# Reading a nanobody interface, mutation by mutation

The target is a catechol 2,3-dioxygenase-like lactoylglutathione lyase family enzyme from Actinomycetes.

Target sequence: MSLRLSSCALAVDDLEQALAFYRDVLGFEVNDNAASLEAPAVAPPRQPDMRIFLVPRPADPSAERRTVADDLVHRLVFATDDCDAVFERLEAAGTEVMQEPIDRPGIRDCAFLDPSGNLLRFTQATGEGKAR

Starting nanobody (VHH) sequence: DVQLQASGGGSVQAGGSLRLSCVASQNIFRRAISGWYRQVPGSQRERVALIHEDEEFYAGSVEGRFTISRDNAKNSIYLQMNNLKPEDSAVYYCRAKLGGTYWGQGTQVTVSS

Structure prediction before any mutation:
């Protein structure tokens, strides 16, 4: 079996704000898809063939009464060689911090929300499988 | 205009437990980034525990000892603090962020050795 994930979509509240965040804060590559009908996409620099489409949330006709199910929380988990450096960069940019770097068995991770409330977790493999 | 009311602080011996409560004047905790911060005089407030979309986040210094929870029917969040240490002594503040940021008044926690 030779499956490979090619793309996914991330719901965002404001496209320009999201593009600025992923491009300028996270350093992702941008494909604006200006010559097509596809939404703009971002990709981590080390995964340039990945397409994370940034899709503005649709208008909800019943939004004033909240009759639509609660927004689903999107979660992205990124591998990093340096969790503390990622944390410092995102914190310095004013990103909403959910969790400072913590050691767990085999990993060190931290967590933020992007400007649209999507959870971003950054995980560094420690290579030793720490108990705690 | 959202008002948060924190309570449940007090004095305990090391190893003891306390439960903090924070009540909102309206139903905000369901959608807000909600949680607890603490501050020792002369220092900045530090993040203790957050709850957002039913996921809980803890500072490393309290993980495994503190538990945040939410009761939407009572417009409340809680912080169960177990195995308290003198280093946990601080004024604890609840916070909700939904567009704007709302803080409760502090409640003092004092842990003696």
């Amino acid at each position: 079996m030779s499956l490979r994930l090619s793309s996914c979509a991330l719901a965002v509240d404001d496209l320009e704000q999201a593009l600025a965040f992923y491009r300028d804060v996270l350093g992702f590559e941008v494909n604006d898809n200006a010559a097509s009908l596809e939404a703009p996409a971002v990709a981590p620099p080390r995964q340039p063939d990945m397409r994370i489409f940034l899709v503005p949330r649709p208008a909800d006709p019943s939004a004033e009464r909240r009759t639509v199910a609660d927004d689903l929380v999107h979660r992205l988990v990124f591998a990093t060689d340096d969790c503390d450096a990622v944390f410092e960069r995102l914190e310095a940019a004013g990103t909403e911090v959910m969790q400072e770097p913590i050691d767990r068995p085999g990993i060190r991770d931290c967590a933020f929300l992007d400007p649209s409330g999507n959870l971003l977790r950054f995980t560094q493999a420690t290579g030793e499988g720490k108990a705690r | 205009d959202v008002q948060l009311q924190a309570s449940g602080g007090g004095s305990v011996q090391a190893g003891g437990s306390l439960r903090l409560s924070c009540v909102a004047s309206q139903n905000i905790f369901r959608r807000a980034i909600s949680g607890w911060y603490r501050q020792v005089p002369g220092s900045q407030r530090e993040r203790v525990a957050l709850i957002h979309e039913d996921e809980e986040f803890y500072a490393g210094s309290v993980e495994g000892r503190f538990t945040i929870s939410r009761d939407n029917a009572k417009n409340s969040i809680y912080l169960q603090m177990n195995n308290l240490k003198p280093e946990d002594s601080a004024v604890y503040y609840c916070r909700a962020k939904l567009g704007g940021t709302y803080w409760g008044q502090g409640t003092q926690v004092t842990v003696s050795s």

The site combines strands and loops. Target M98, A111, L113 and L119 form a hydrophobic patch, bordered by acidic E96 and E100 and basic R75, R104 and R121. The binder covers the patch with I33 from CDR1 and L50, H52 and F57 from CDR2.

Every structure and effect described here is computed, not measured. Each candidate mutates the parent, meaning the best binder so far. Numbering is sequential and follows no antibody scheme.

## CDR1 and the start of CDR2

Candidate 1 is I33->V + E53->S. Binder I33 lies against target E96, M98 and L113, while E53 in CDR2 has no steady partner. Does the pair help predicted binding, hurt it, or leave it neutral?

Result: Neutral, so the parent stays. V33 keeps only target M98, S53 meets target V73, and binder H52 gains a hydrogen bond to the backbone of target G117. These gains may offset the lost packing.

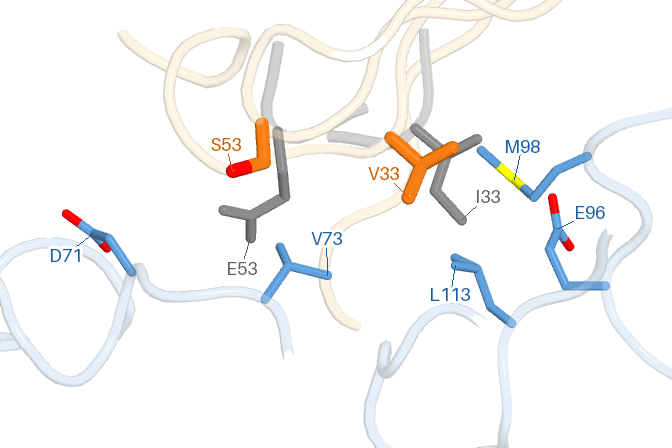
I33->V + E53->S near target V73, E96, M98 and L113, with old side chains gray, new ones orange and target residues blue. These views use one predicted model apiece and draw its polar contacts as dashes; the text counts only contacts that most of the models share.

Candidate 2 is H52->Y, replacing a ring that rests on target M98 and L113. Is the prediction better, worse or a tie?

Result: A tie, and H52 stays. The pose shifts, and Y52 touches target V73, R75 and L119, hydrogen bonding to the V73 backbone. Binder E53 also pairs with target R75. Tyrosine seems to exchange one set of contacts for another of similar worth.

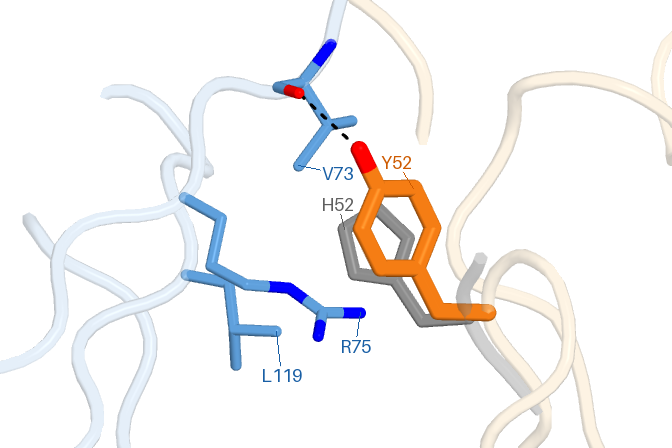
H52->Y near target V73, R75 and L119, with the old binder laid onto the new pose.

Candidate 3 is R31->K, at a CDR1 position with no steady target contact. Would it count as affinity maturation?

Result: No, predicted affinity stays flat and the parent is kept. Lysine preserves the charge and likewise finds no lasting partner, which probably explains the tie.

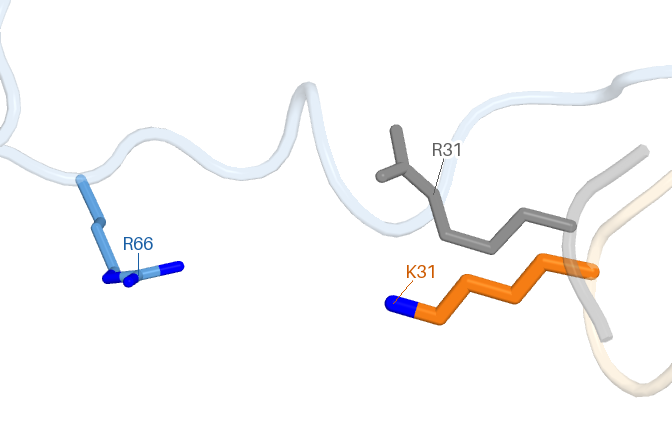
R31->K near target R66.

## The central patch and its acidic edge

Candidate 4 is R31->D + F57->L. Binder R31 is unengaged, while F57 sits on target M98, A111 and L119. Is the pair positive, negative or null for affinity?

Result: Strongly negative in the prediction, so it is dropped. No reliable binding pose emerges, leaving no new contacts to read. The charge reversal, the loss of the ring, or both could be responsible.

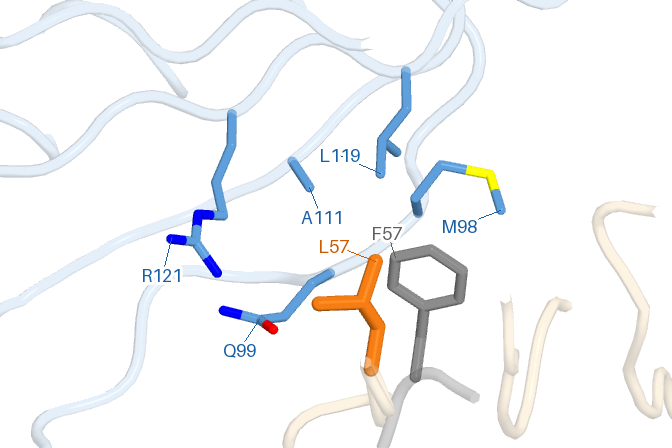
F57->L near target M98, A111 and L119.

Candidate 5 is F57->M, exchanging the ring on target M98, A111 and L119 for a flexible hydrophobic chain. Does the target get a stronger partner than the parent?

Result: No, a far weaker one is predicted, and F57 stays. The binder cannot be placed with confidence. Hydrophobicity alone appears insufficient here.

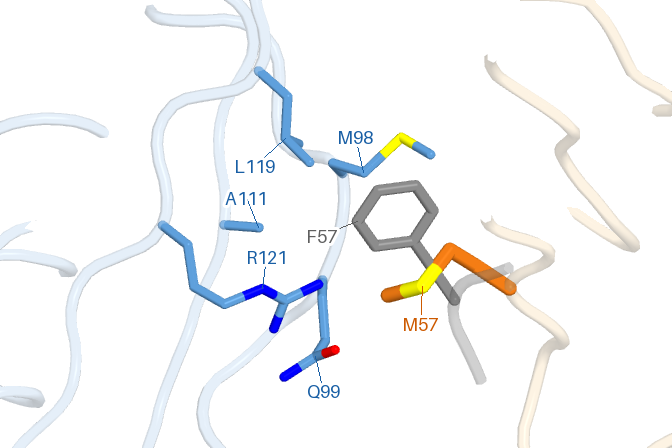
F57->M near target M98, A111 and L119.

Candidate 6 is F57->G, removing the side chain from that same patch. Does it help, hurt or make no difference?

Result: It hurts predicted binding and is discarded. The pose is uncertain, plausibly because glycine leaves the patch uncovered. The contacts do not explain why the loss is milder than with methionine.

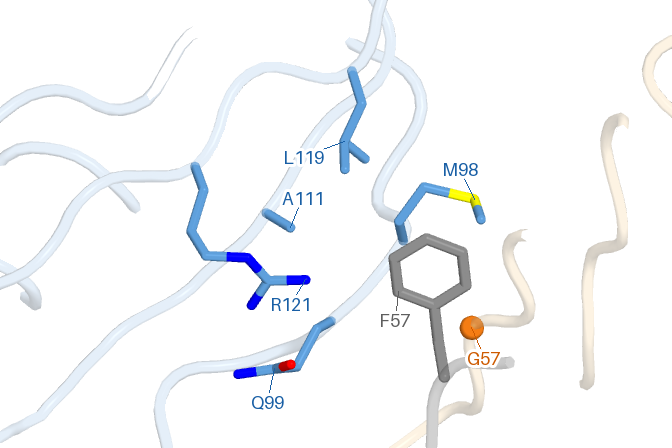
F57->G near target M98, A111 and L119.

Candidate 7 is F57->Y, adding a hydroxyl to the ring that meets target M98, A111 and L119. Better, worse or a tie?

Result: Far worse as modelled, with no dependable pose, so the parent stands. The hydroxyl may crowd the patch or be buried without a hydrogen-bond partner.

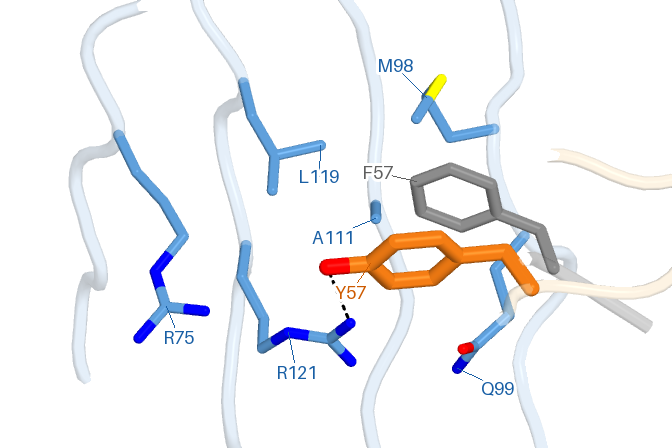
F57->Y near target R75, M98, A111 and L119.

Candidate 8 is K97->F in CDR3, where the lysine forms a salt bridge with target E96. Is this an affinity-maturing change?

Result: No, it sharply erodes predicted affinity, and K97 stays. No convincing complex emerges. Phenylalanine cannot pair with a carboxylate, so losing the salt bridge is a likely cause.

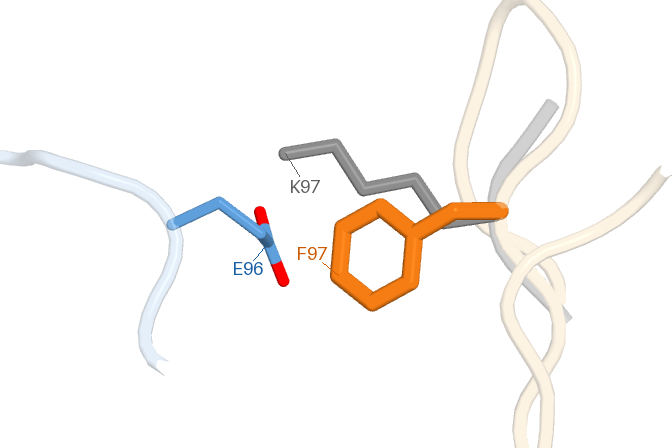
K97->F near target E96, with the candidate laid onto the parent's pose.

Candidate 9 is F57->W, enlarging the aromatic group over target M98, A111 and L119. Is the effect on affinity positive, negative or null?

Result: Negative by a wide predicted margin, so the parent remains. The binder's placement is unreliable. An indole may be too bulky for the space that the phenyl ring occupies.

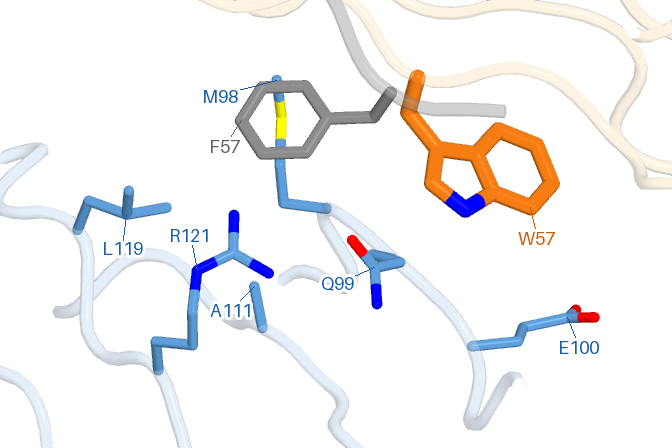
F57->W near target M98, E100, A111 and L119.

Candidate 10 is L50->I + F57->L. Both original residues touch target M98, and F57 also reaches target A111 and L119. Does this make a stronger partner?

Result: No, a much weaker one is expected, and neither mutation is kept. There is no trustworthy pose. Both candidates carrying L57 fare badly, which casts suspicion on leucine, but neither isolates it.

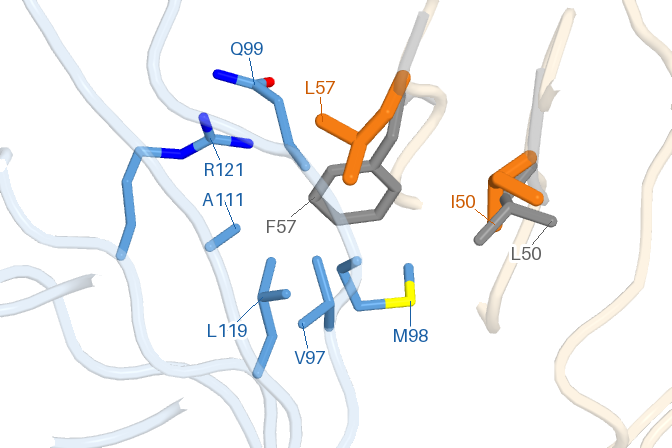
L50->I + F57->L near target V97, M98, A111 and L119.

Candidate 11 is F57->V, offering target M98, A111 and L119 a short, branched side chain in place of the ring. Helpful, harmful or neutral?

Result: Very harmful to predicted binding, with the pose unresolved, so F57 stays. Taken together, the substitutions suggest that this patch favors the particular size, flatness and nonpolar tip of phenylalanine.

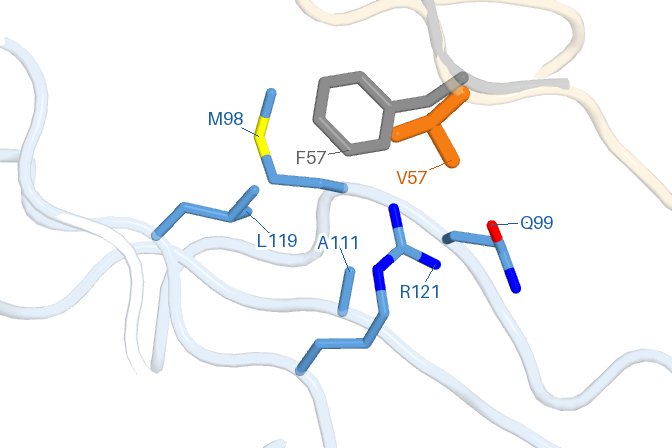
F57->V near target M98, A111 and L119, with the candidate laid onto the parent's pose.

## The charged rim

Candidate 12 is R31->K + E55->W. Binder R31 has no steady contact, while E55 in CDR2 forms salt bridges with target R75 and R121. Better, worse or a tie?

Result: Better in the prediction, and this becomes the parent. In a shifted pose, W55 lies against target R75, V77, L119 and R121, while K31 only grazes target V68 and V73. Binder I33 gains target V73 and L119 but loses E96, and binder E63 loses its salt bridge to target R104.

Since R31->K alone is neutral, tryptophan probably drives the gain. Its broad ring can rest against arginines and hydrophobic side chains alike, which may outweigh salt bridges that compete with water.

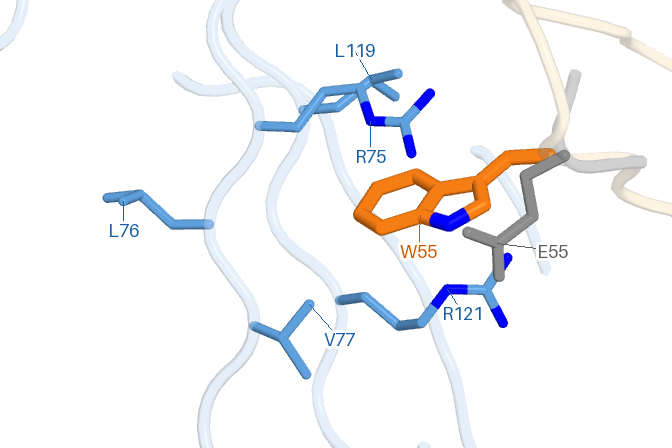
E55->W near target R75, V77, L119 and R121, with the old binder laid onto the new pose.

Candidate 13 is E53->R, reversing a charge that pairs with target R75 in the current parent. Would this mature affinity?

Result: Yes, predicted affinity improves, and R53 is carried forward. The pose moves again, with R53 hydrogen bonding to the backbone of target D71 and resting on target V73. Binder I33 regains target E96, and binder H52 regains target L113. Arginine's long stem and hydrogen-donating tip seem to suit the target loop around D71.

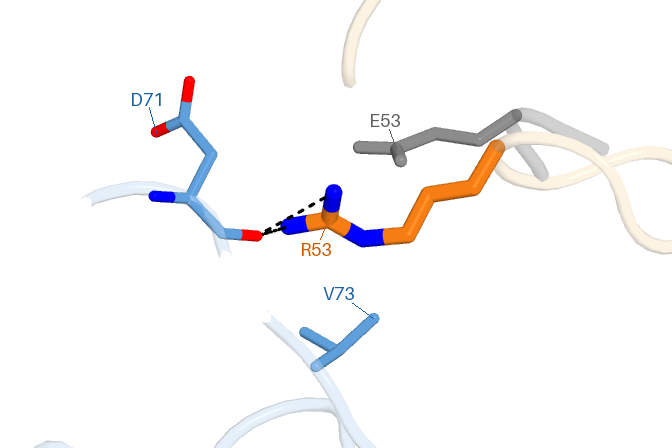
E53->R near target D71 and V73, with the old binder laid onto the new pose.

Candidate 14 is R95->W + K97->M in CDR3. Binder R95 now just brushes target E96, while K97 packs against it and forms a salt bridge. Positive, negative or null for affinity?

Result: Heavily negative as computed, so the pair is dropped. No pose is well supported. Removing both positive charges beside target E96 is a plausible cause, consistent with K97->F, although the two mutations cannot be separated.

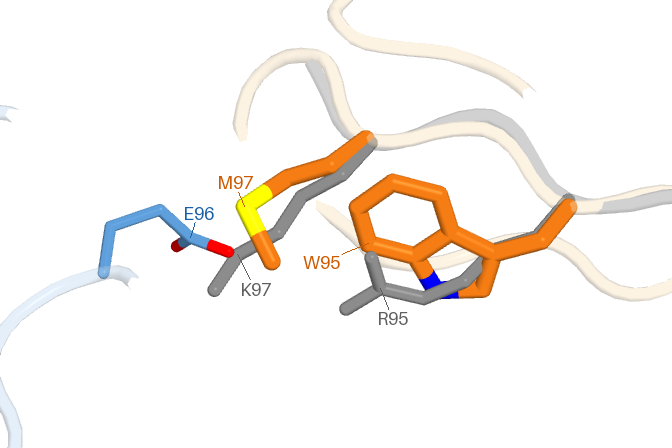
R95->W + K97->M near target E96, with the candidate laid onto the parent's pose.

## Around target L113

Candidate 15 is H52->W. In this parent, the histidine touches only target L113. Does the target gain a stronger partner?

Result: Yes, a stronger one is predicted, and it becomes the parent. W52 spans target M98, L113 and G117 and hydrogen bonds to the G117 backbone. Binder W55 also picks up packing against target R75. The indole probably covers more of the patch while supplying an NH donor.

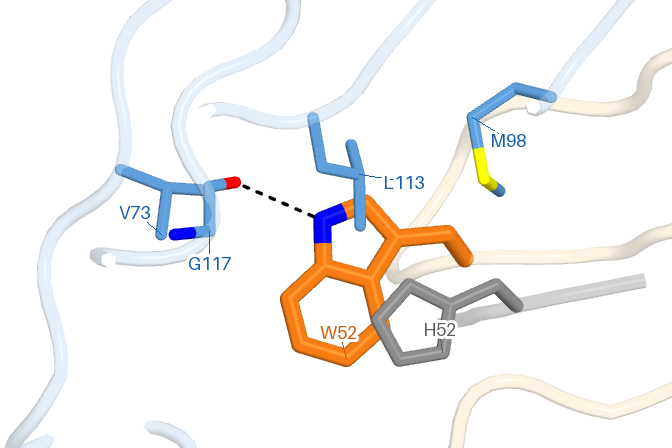
H52->W near target V73, M98, L113 and G117.

Candidate 16 is R30->L + W52->Q. Binder R30 in CDR1 has no steady partner, while W52 covers target M98, L113 and G117 and bonds to that glycine's backbone. Does the pair help, hurt or change little?

Result: It badly hurts predicted binding, and the parent is kept. The binder has no credible placement. Glutamine can hydrogen bond but lacks the indole's surface, a likely cost, though R30->L may contribute.

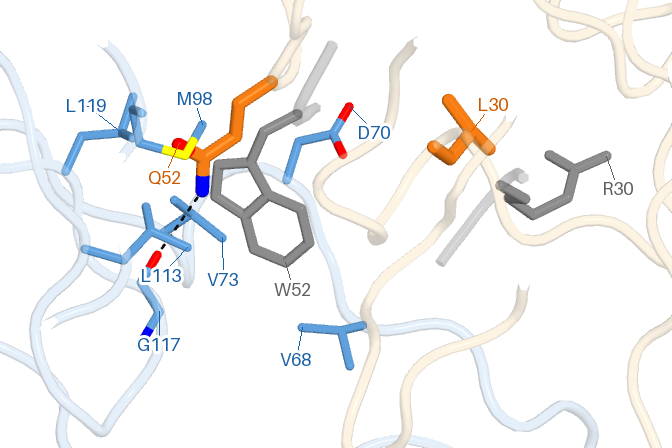
R30->L + W52->Q near target V73, M98, L113 and G117.

## The whole interface

The best design is candidate 15, carrying R31->K + H52->W + E53->R + E55->W. It is predicted to be far better than the start, with a confidently modelled interface.

Final sequence: DVQLQASGGGSVQAGGSLRLSCVASQNIFRKAISGWYRQVPGSQRERVALIWRDWEFYAGSVEGRFTISRDNAKNSIYLQMNNLKPEDSAVYYCRAKLGGTYWGQGTQVTVSS

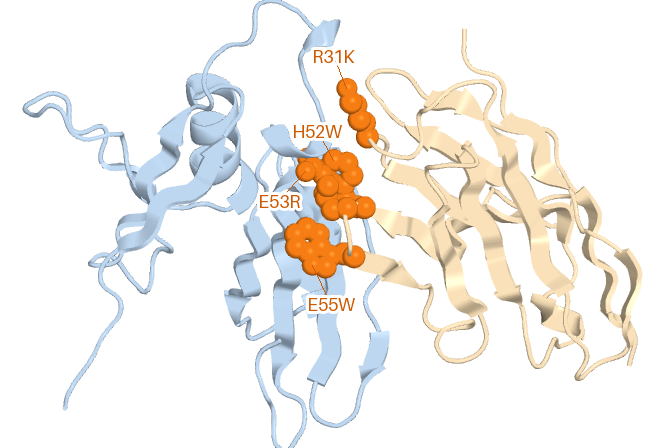
The final complex, with the target pale blue, the binder pale orange and side chains that differ from the start as orange spheres.

The predictions favor an aromatic CDR2 over the hydrophobic patch. They call for phenylalanine at binder position 57 against target M98, A111 and L119, tryptophan at 52 over target L113 and G117, and tryptophan at 55 against target V73, R75 and L119. Binder I33 and L50 add nonpolar packing around target M98.

At the rim, they favor binder R53 reaching the backbone of target D71 and a positive K97 beside target E96. The binder's framework residues R47 and E63, neither of them varied, form salt bridges with target E100 and R104 respectively. Arginine and lysine appear interchangeable at binder position 31.

The predictions argue against replacing binder F57, even with another aromatic, and against removing the positive charge facing target E96. Less certainly, they also disfavor trading binder W52 for a smaller polar side chain.